# Side-chain replacements in a minibinder against a bacterial response regulator

The surface covered by the binder joined a largely nonpolar helical face, edged with glutamates, to a proline-containing loop and the start of the following helix. It belonged to a bacterial response regulator with CheY-like receiver, AAA-type ATPase and DNA-binding domains.

Target sequence: MKKILVVDDLEEVRELVEITLLRAKYTILTAENGFDAVKIAKEQKPDLVIMDIAMPGKINGLEAIRLLKGDPTTEKCPIIVLTGLCTSENFRNYLEAGAHSCFSKPFSPLKLIQEVENLLVELDCAV

Starting 73-residue minibinder: SMSLREIRRELRRQLDINLAGVYIDGRLERKIQKIVKVYASELAAKAPGMTEEELMQAIRQQAAEWATVLKAR

The binder's second and third helices lay across target residues E12 to T20 and K105 to L110. All structures, and the effect of every replacement, were computed by a predictive model rather than measured. Each mutant was made from, and compared with, the current lead, initially the starting design.

## 1. W66H and T68I

Together, W66H and T68I were predicted to diminish binding. In the binder's third helix, W66 had covered target residues L16, I19, T20, F107 and P109, whereas histidine reached only P109. Position 68 still touched target L110. Lost nonpolar coverage was the likelier cause, although neither replacement was tested alone.

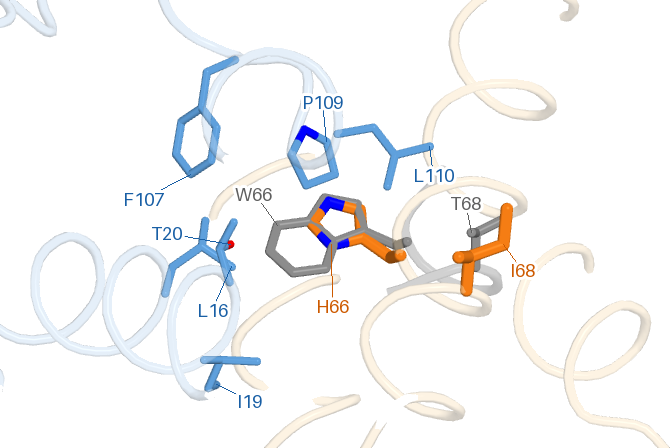
W66H and T68I, with old side chains gray, new ones orange, and target residues including L16, F107, P109 and L110 blue. Each close-up shows one of several predicted models, with close polar atoms joined by dashes; the description keeps to bonds found in a majority of the models.

## 2. E42I

With E42I, in the second helix, predicted affinity was lower. Isoleucine rested against target K105 and P106 as glutamate had, but binder K34 and Y39 lost their packing against target E15 and F107, respectively. A polar side chain may be better suited beside the target's lysine.

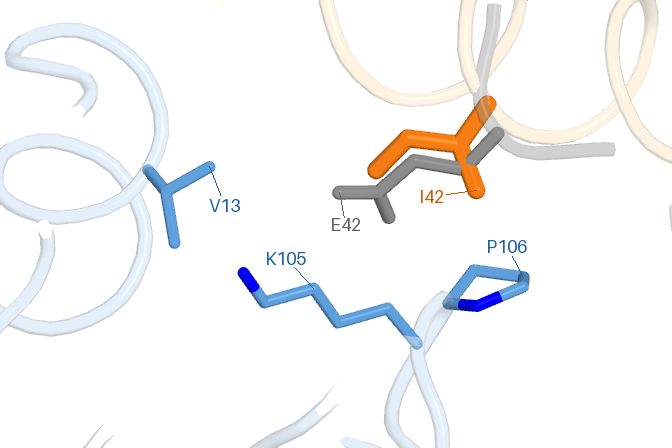
E42I beside target V13, K105 and P106.

## 3. E65F

E65F was predicted to be very harmful. From the third helix, glutamate had hydrogen-bonded to target S108 and the L110 backbone while touching P109 and L110. Phenylalanine can form neither bond, which may explain why the model could not place this mutant reliably.

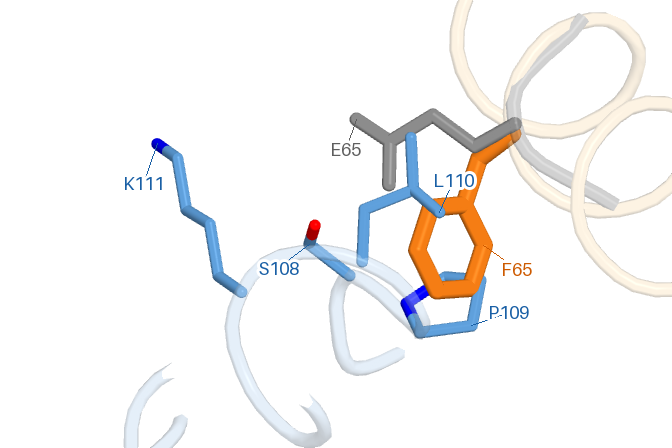
E65F, superimposed on the earlier design's pose, near target S108, P109 and L110.

## 4. Q62R

Predicted binding was essentially unchanged by Q62R. The third-helix glutamine had only grazed target residues P106 to P109, and arginine settled against S108 without evident benefit. The replacement was not kept.

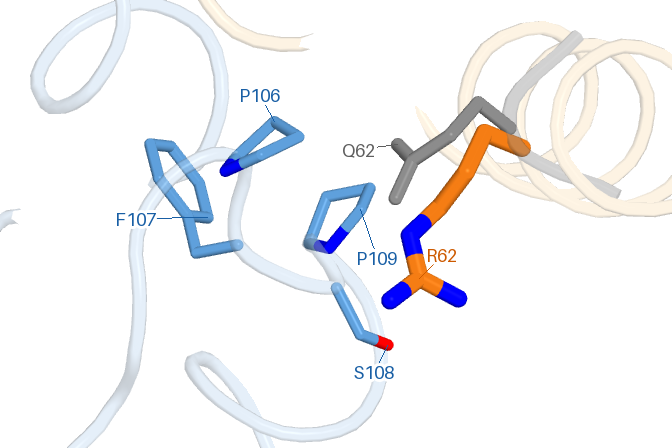
Q62R alongside target P106, F107, S108 and P109.

## 5. K34T

K34T was predicted to boost binding, and this mutant became the current lead. The second-helix lysine had formed a salt bridge with target E15. Threonine gave that up but touched both E15 and I19, suggesting that a compact side chain suited this boundary between charged and nonpolar surface.

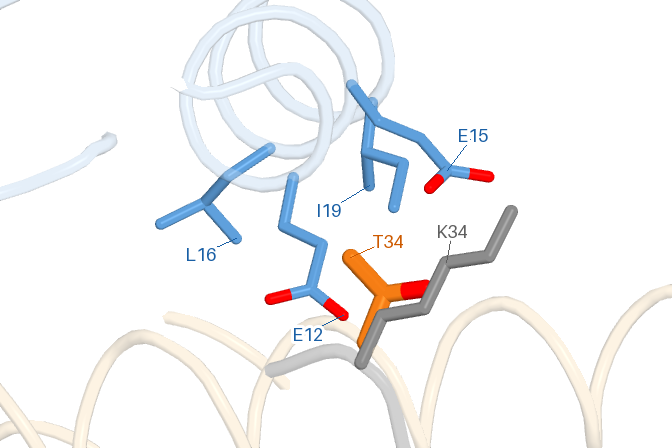
K34T facing target E15, L16 and I19.

## 6. E65L and R73M

The mutant combining E65L and R73M was far less likely to bind, by the model. Leucine kept contact with target L110 but lost both of the glutamate's hydrogen bonds. At the binder's C-terminus, methionine still met target L22 but lacked arginine's bond to the I19 backbone. Either loss could have contributed, though the E65F result pointed toward position 65.

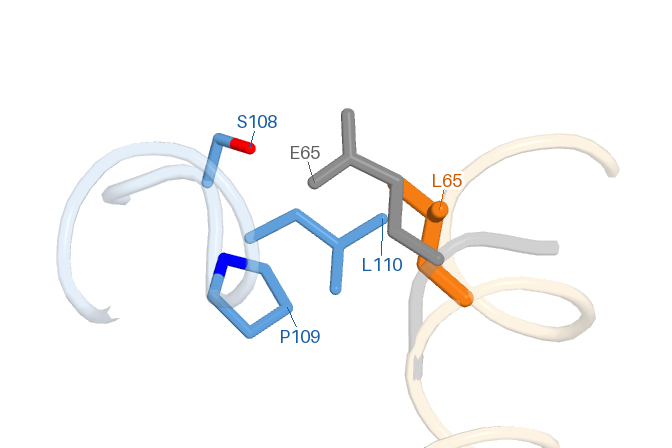
E65L near target S108, P109 and L110.

## 7. V38L and V69L

Predicted binding was sharply reduced by V38L with V69L. In the second helix, L38 added target V13 to its contacts; in the third, L69 kept target T20 but lost P109. Binder E65 also lost its bond to the target L110 backbone, so the added bulk at either position may have shifted the helices.

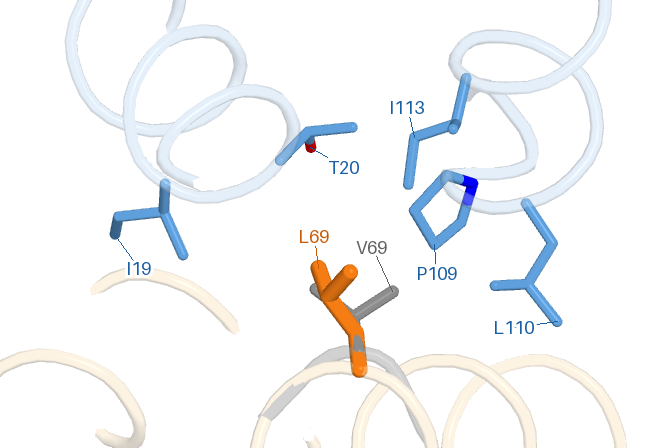
V69L among target T20, P109 and L110.

## 8. K46R

K46R was predicted to be harmless, but offered no gain and was set aside. Like lysine, arginine reached from the second helix to the backbone of target G84 and K105. Preserving these hydrogen bonds apparently sufficed, even without the earlier packing against P106.

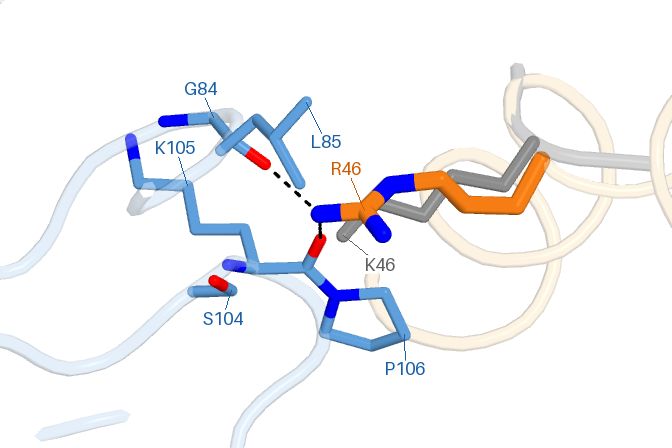
K46R near target G84, K105 and P106.

## 9. V69F

V69F gave much lower predicted affinity. Phenylalanine extended valine's contacts with target T20 and P109 to I19, R23 and L110. However, binder E65 lost its packing on P109 and L110 and its bond to the L110 backbone. The ring plausibly crowded the glutamate out of position.

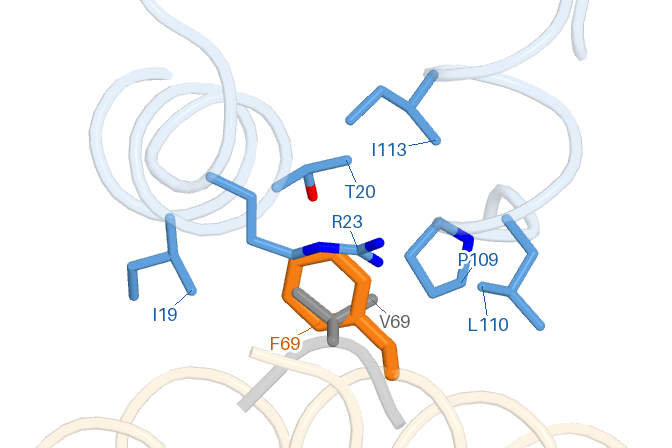
V69F amid target I19, T20, R23, P109 and L110.

## 10. L43M

By the model, L43M left the binder about as likely to bind. Both nonpolar side chains reached target P106 from the second helix, consistent with a conservative exchange, and leucine was retained.

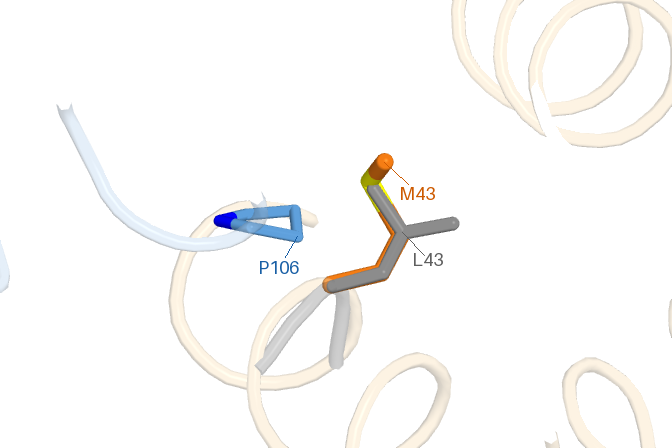
L43M beside target P106.

## 11. I35Y and K37H

The second-helix pair I35Y and K37H was predicted to diminish binding greatly. Tyrosine scarcely met target L16, against which isoleucine had packed. Histidine replaced lysine's salt bridge to target E12 with a hydrogen bond. Poorer nonpolar fit, lost charge pairing or both could have been responsible.

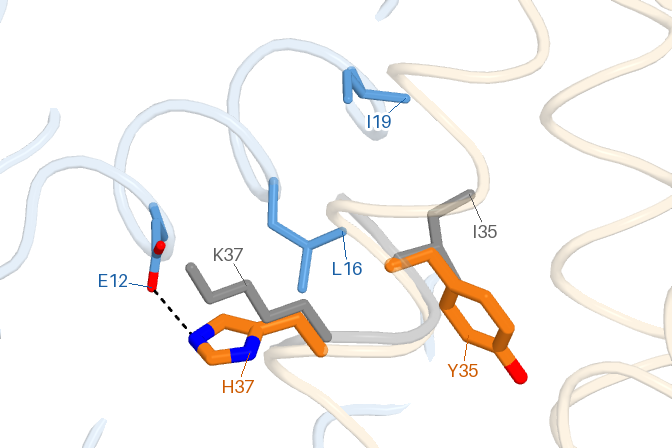
I35Y and K37H opposite target E12, L16 and I19.

## 12. V38K

V38K was predicted to be harmful. Lysine touched target E12 and L16 just as valine had, so the contacts offered no clear explanation. Partly burying a charge beside L16 was one possible cost.

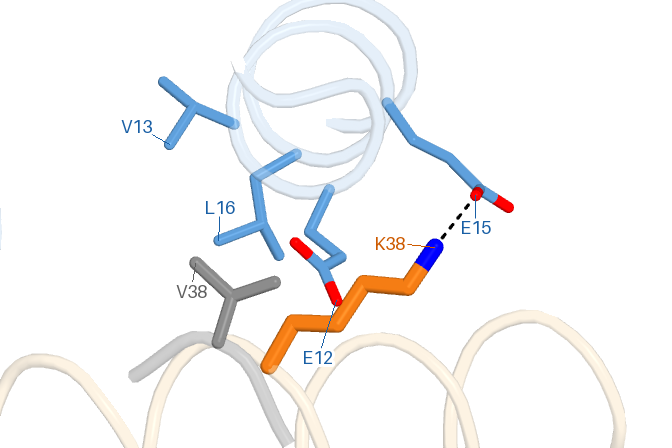
V38K near target E12, V13 and L16.

## 13. E65A and W66I

With E65A and W66I, predicted affinity fell steeply. Alanine stayed against target P109 and L110 but lost the hydrogen bonds to S108 and L110. Isoleucine merely brushed P109, abandoning tryptophan's contacts with L16, T20 and F107. The polar and nonpolar losses could not be weighed separately.

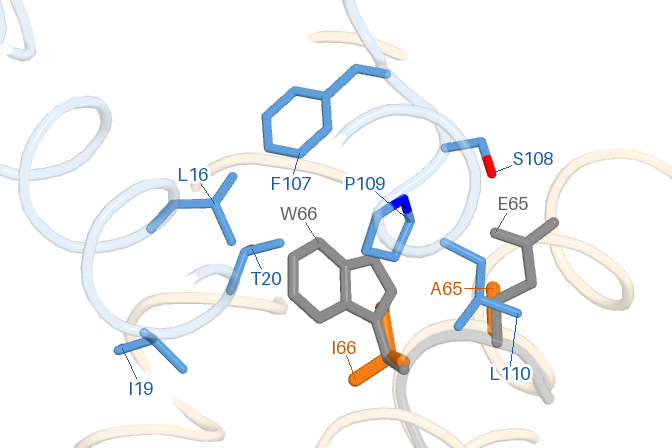
E65A and W66I with target L16, F107, S108, P109 and L110.

## 14. W66F and R73Q

Predicted binding was improved by W66F with R73Q, and both entered the current lead. Phenylalanine retained target L16 and P109, while glutamine reproduced arginine's contacts with I19 and L22. Binder T34 and Y39 gained contact with target L16. A smaller nonpolar ring may have let neighbouring residues settle, but neither replacement could be credited alone.

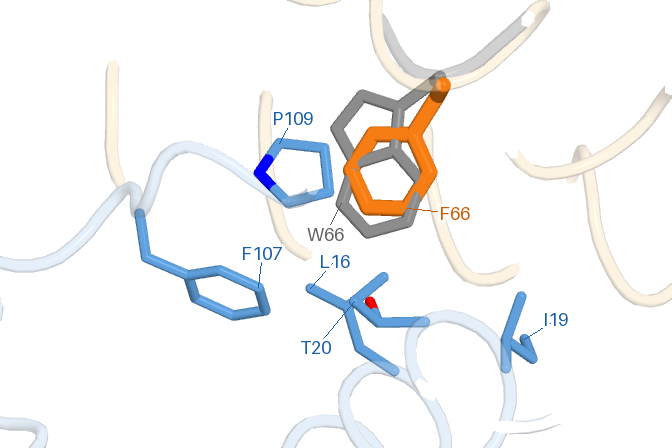
W66F among target L16, F107 and P109.

## 15. E42Q

E42Q made little difference to predicted affinity and was not adopted. Glutamine lay against target K105 and P106, as glutamate did. Taken with E42I, this suggested that polarity or shape mattered more here than negative charge.

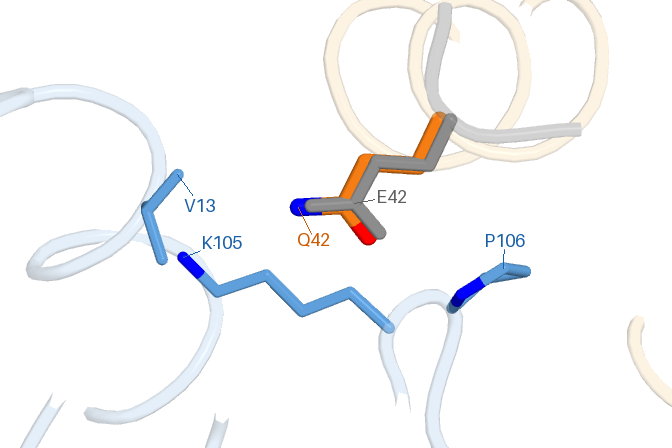
E42Q next to target V13, K105 and P106.

## 16. K46F

The K46F mutant was less likely to bind, according to the model. Phenylalanine preserved contact with target P106 but could not bond to the G84 and K105 backbone. Since arginine had been tolerated, the position appeared to need a hydrogen-bond donor.

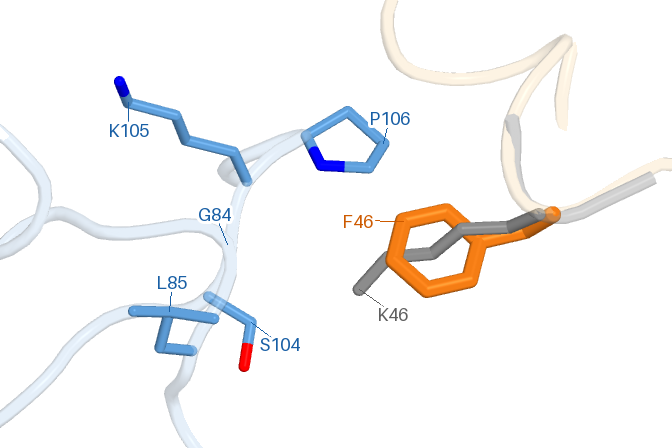
K46F beside target G84, K105 and P106.

## 17. Y39V

Y39V was predicted to be helpful and joined the current lead. The second-helix tyrosine had contacted target L16, P106 and F107 and bonded to the F107 backbone, whereas valine only skimmed L16 and P106. Meanwhile, binder V38 gained target V13, and binder L43 and Q62 gained P106. Removing the ring may have allowed a closer fit around it.

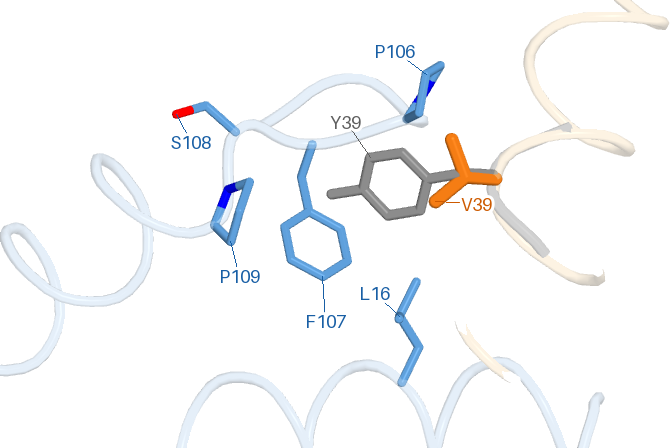
Y39V facing target L16, P106 and F107.

## 18. Q73M

After Q73M, predicted binding was about the same, so glutamine stayed. Methionine traded hydrogen bonds to the backbone of target I19 and L22 for packing against L22, suggesting that those terminal bonds were dispensable.

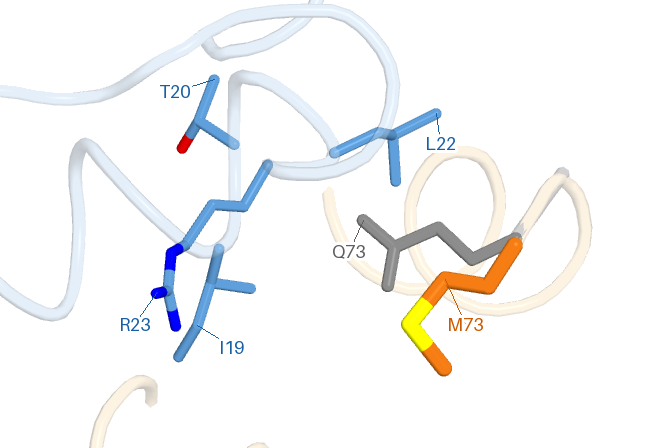
Q73M near target I19, L22 and R23.

## The final design and the target's preferences

The best design was mutant 17, which carried K34T, Y39V, W66F and R73Q. By the model, it was far more likely to bind than the starting design, and its interface was predicted with confidence.

Final sequence: SMSLREIRRELRRQLDINLAGVYIDGRLERKIQTIVKVVASELAAKAPGMTEEELMQAIRQQAAEFATVLKAQ

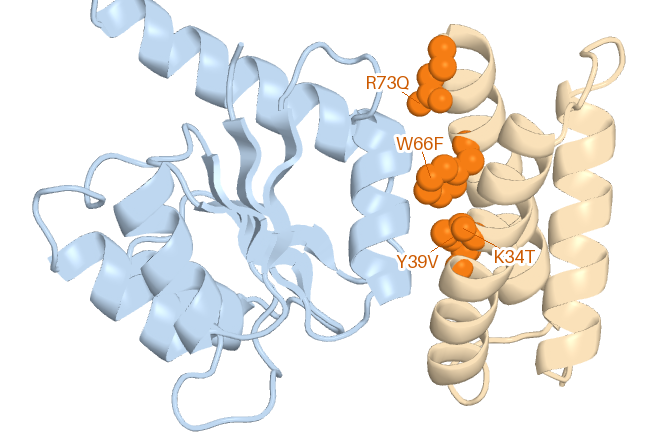
The final complex, with the target pale blue, the binder pale orange and side chains that differ from the start as orange spheres.

The predictions favored a nonpolar core flanked by hydrogen bonds. Binder E65 bonded to target S108 and the L110 backbone, and every mutant lacking it fared far worse. Lysine or arginine at binder position 46 supplied donors to the target backbone at G84 and K105. Between these anchors, a large nonpolar aromatic at position 66 bridged target L16 and P109, with phenylalanine in the best design.

Along the target helix, the model preferred compact binder side chains: T34, I35, V38 and V69, with valine also preferred to tyrosine at 39. It accepted glutamate or glutamine at 42, leucine or methionine at 43, and some variation at 62 and 73.

The predictions argued against nonpolar replacements at binder positions 42, 46 and 65, lysine at 38 and extra bulk at 69. Leucine at 38, tyrosine at 35, histidine at 37, and histidine or isoleucine at 66 were also suspect, though seen only in paired replacements. Overall, they favored side chains that left room for their neighbours to reach the target over those that simply touched more of it.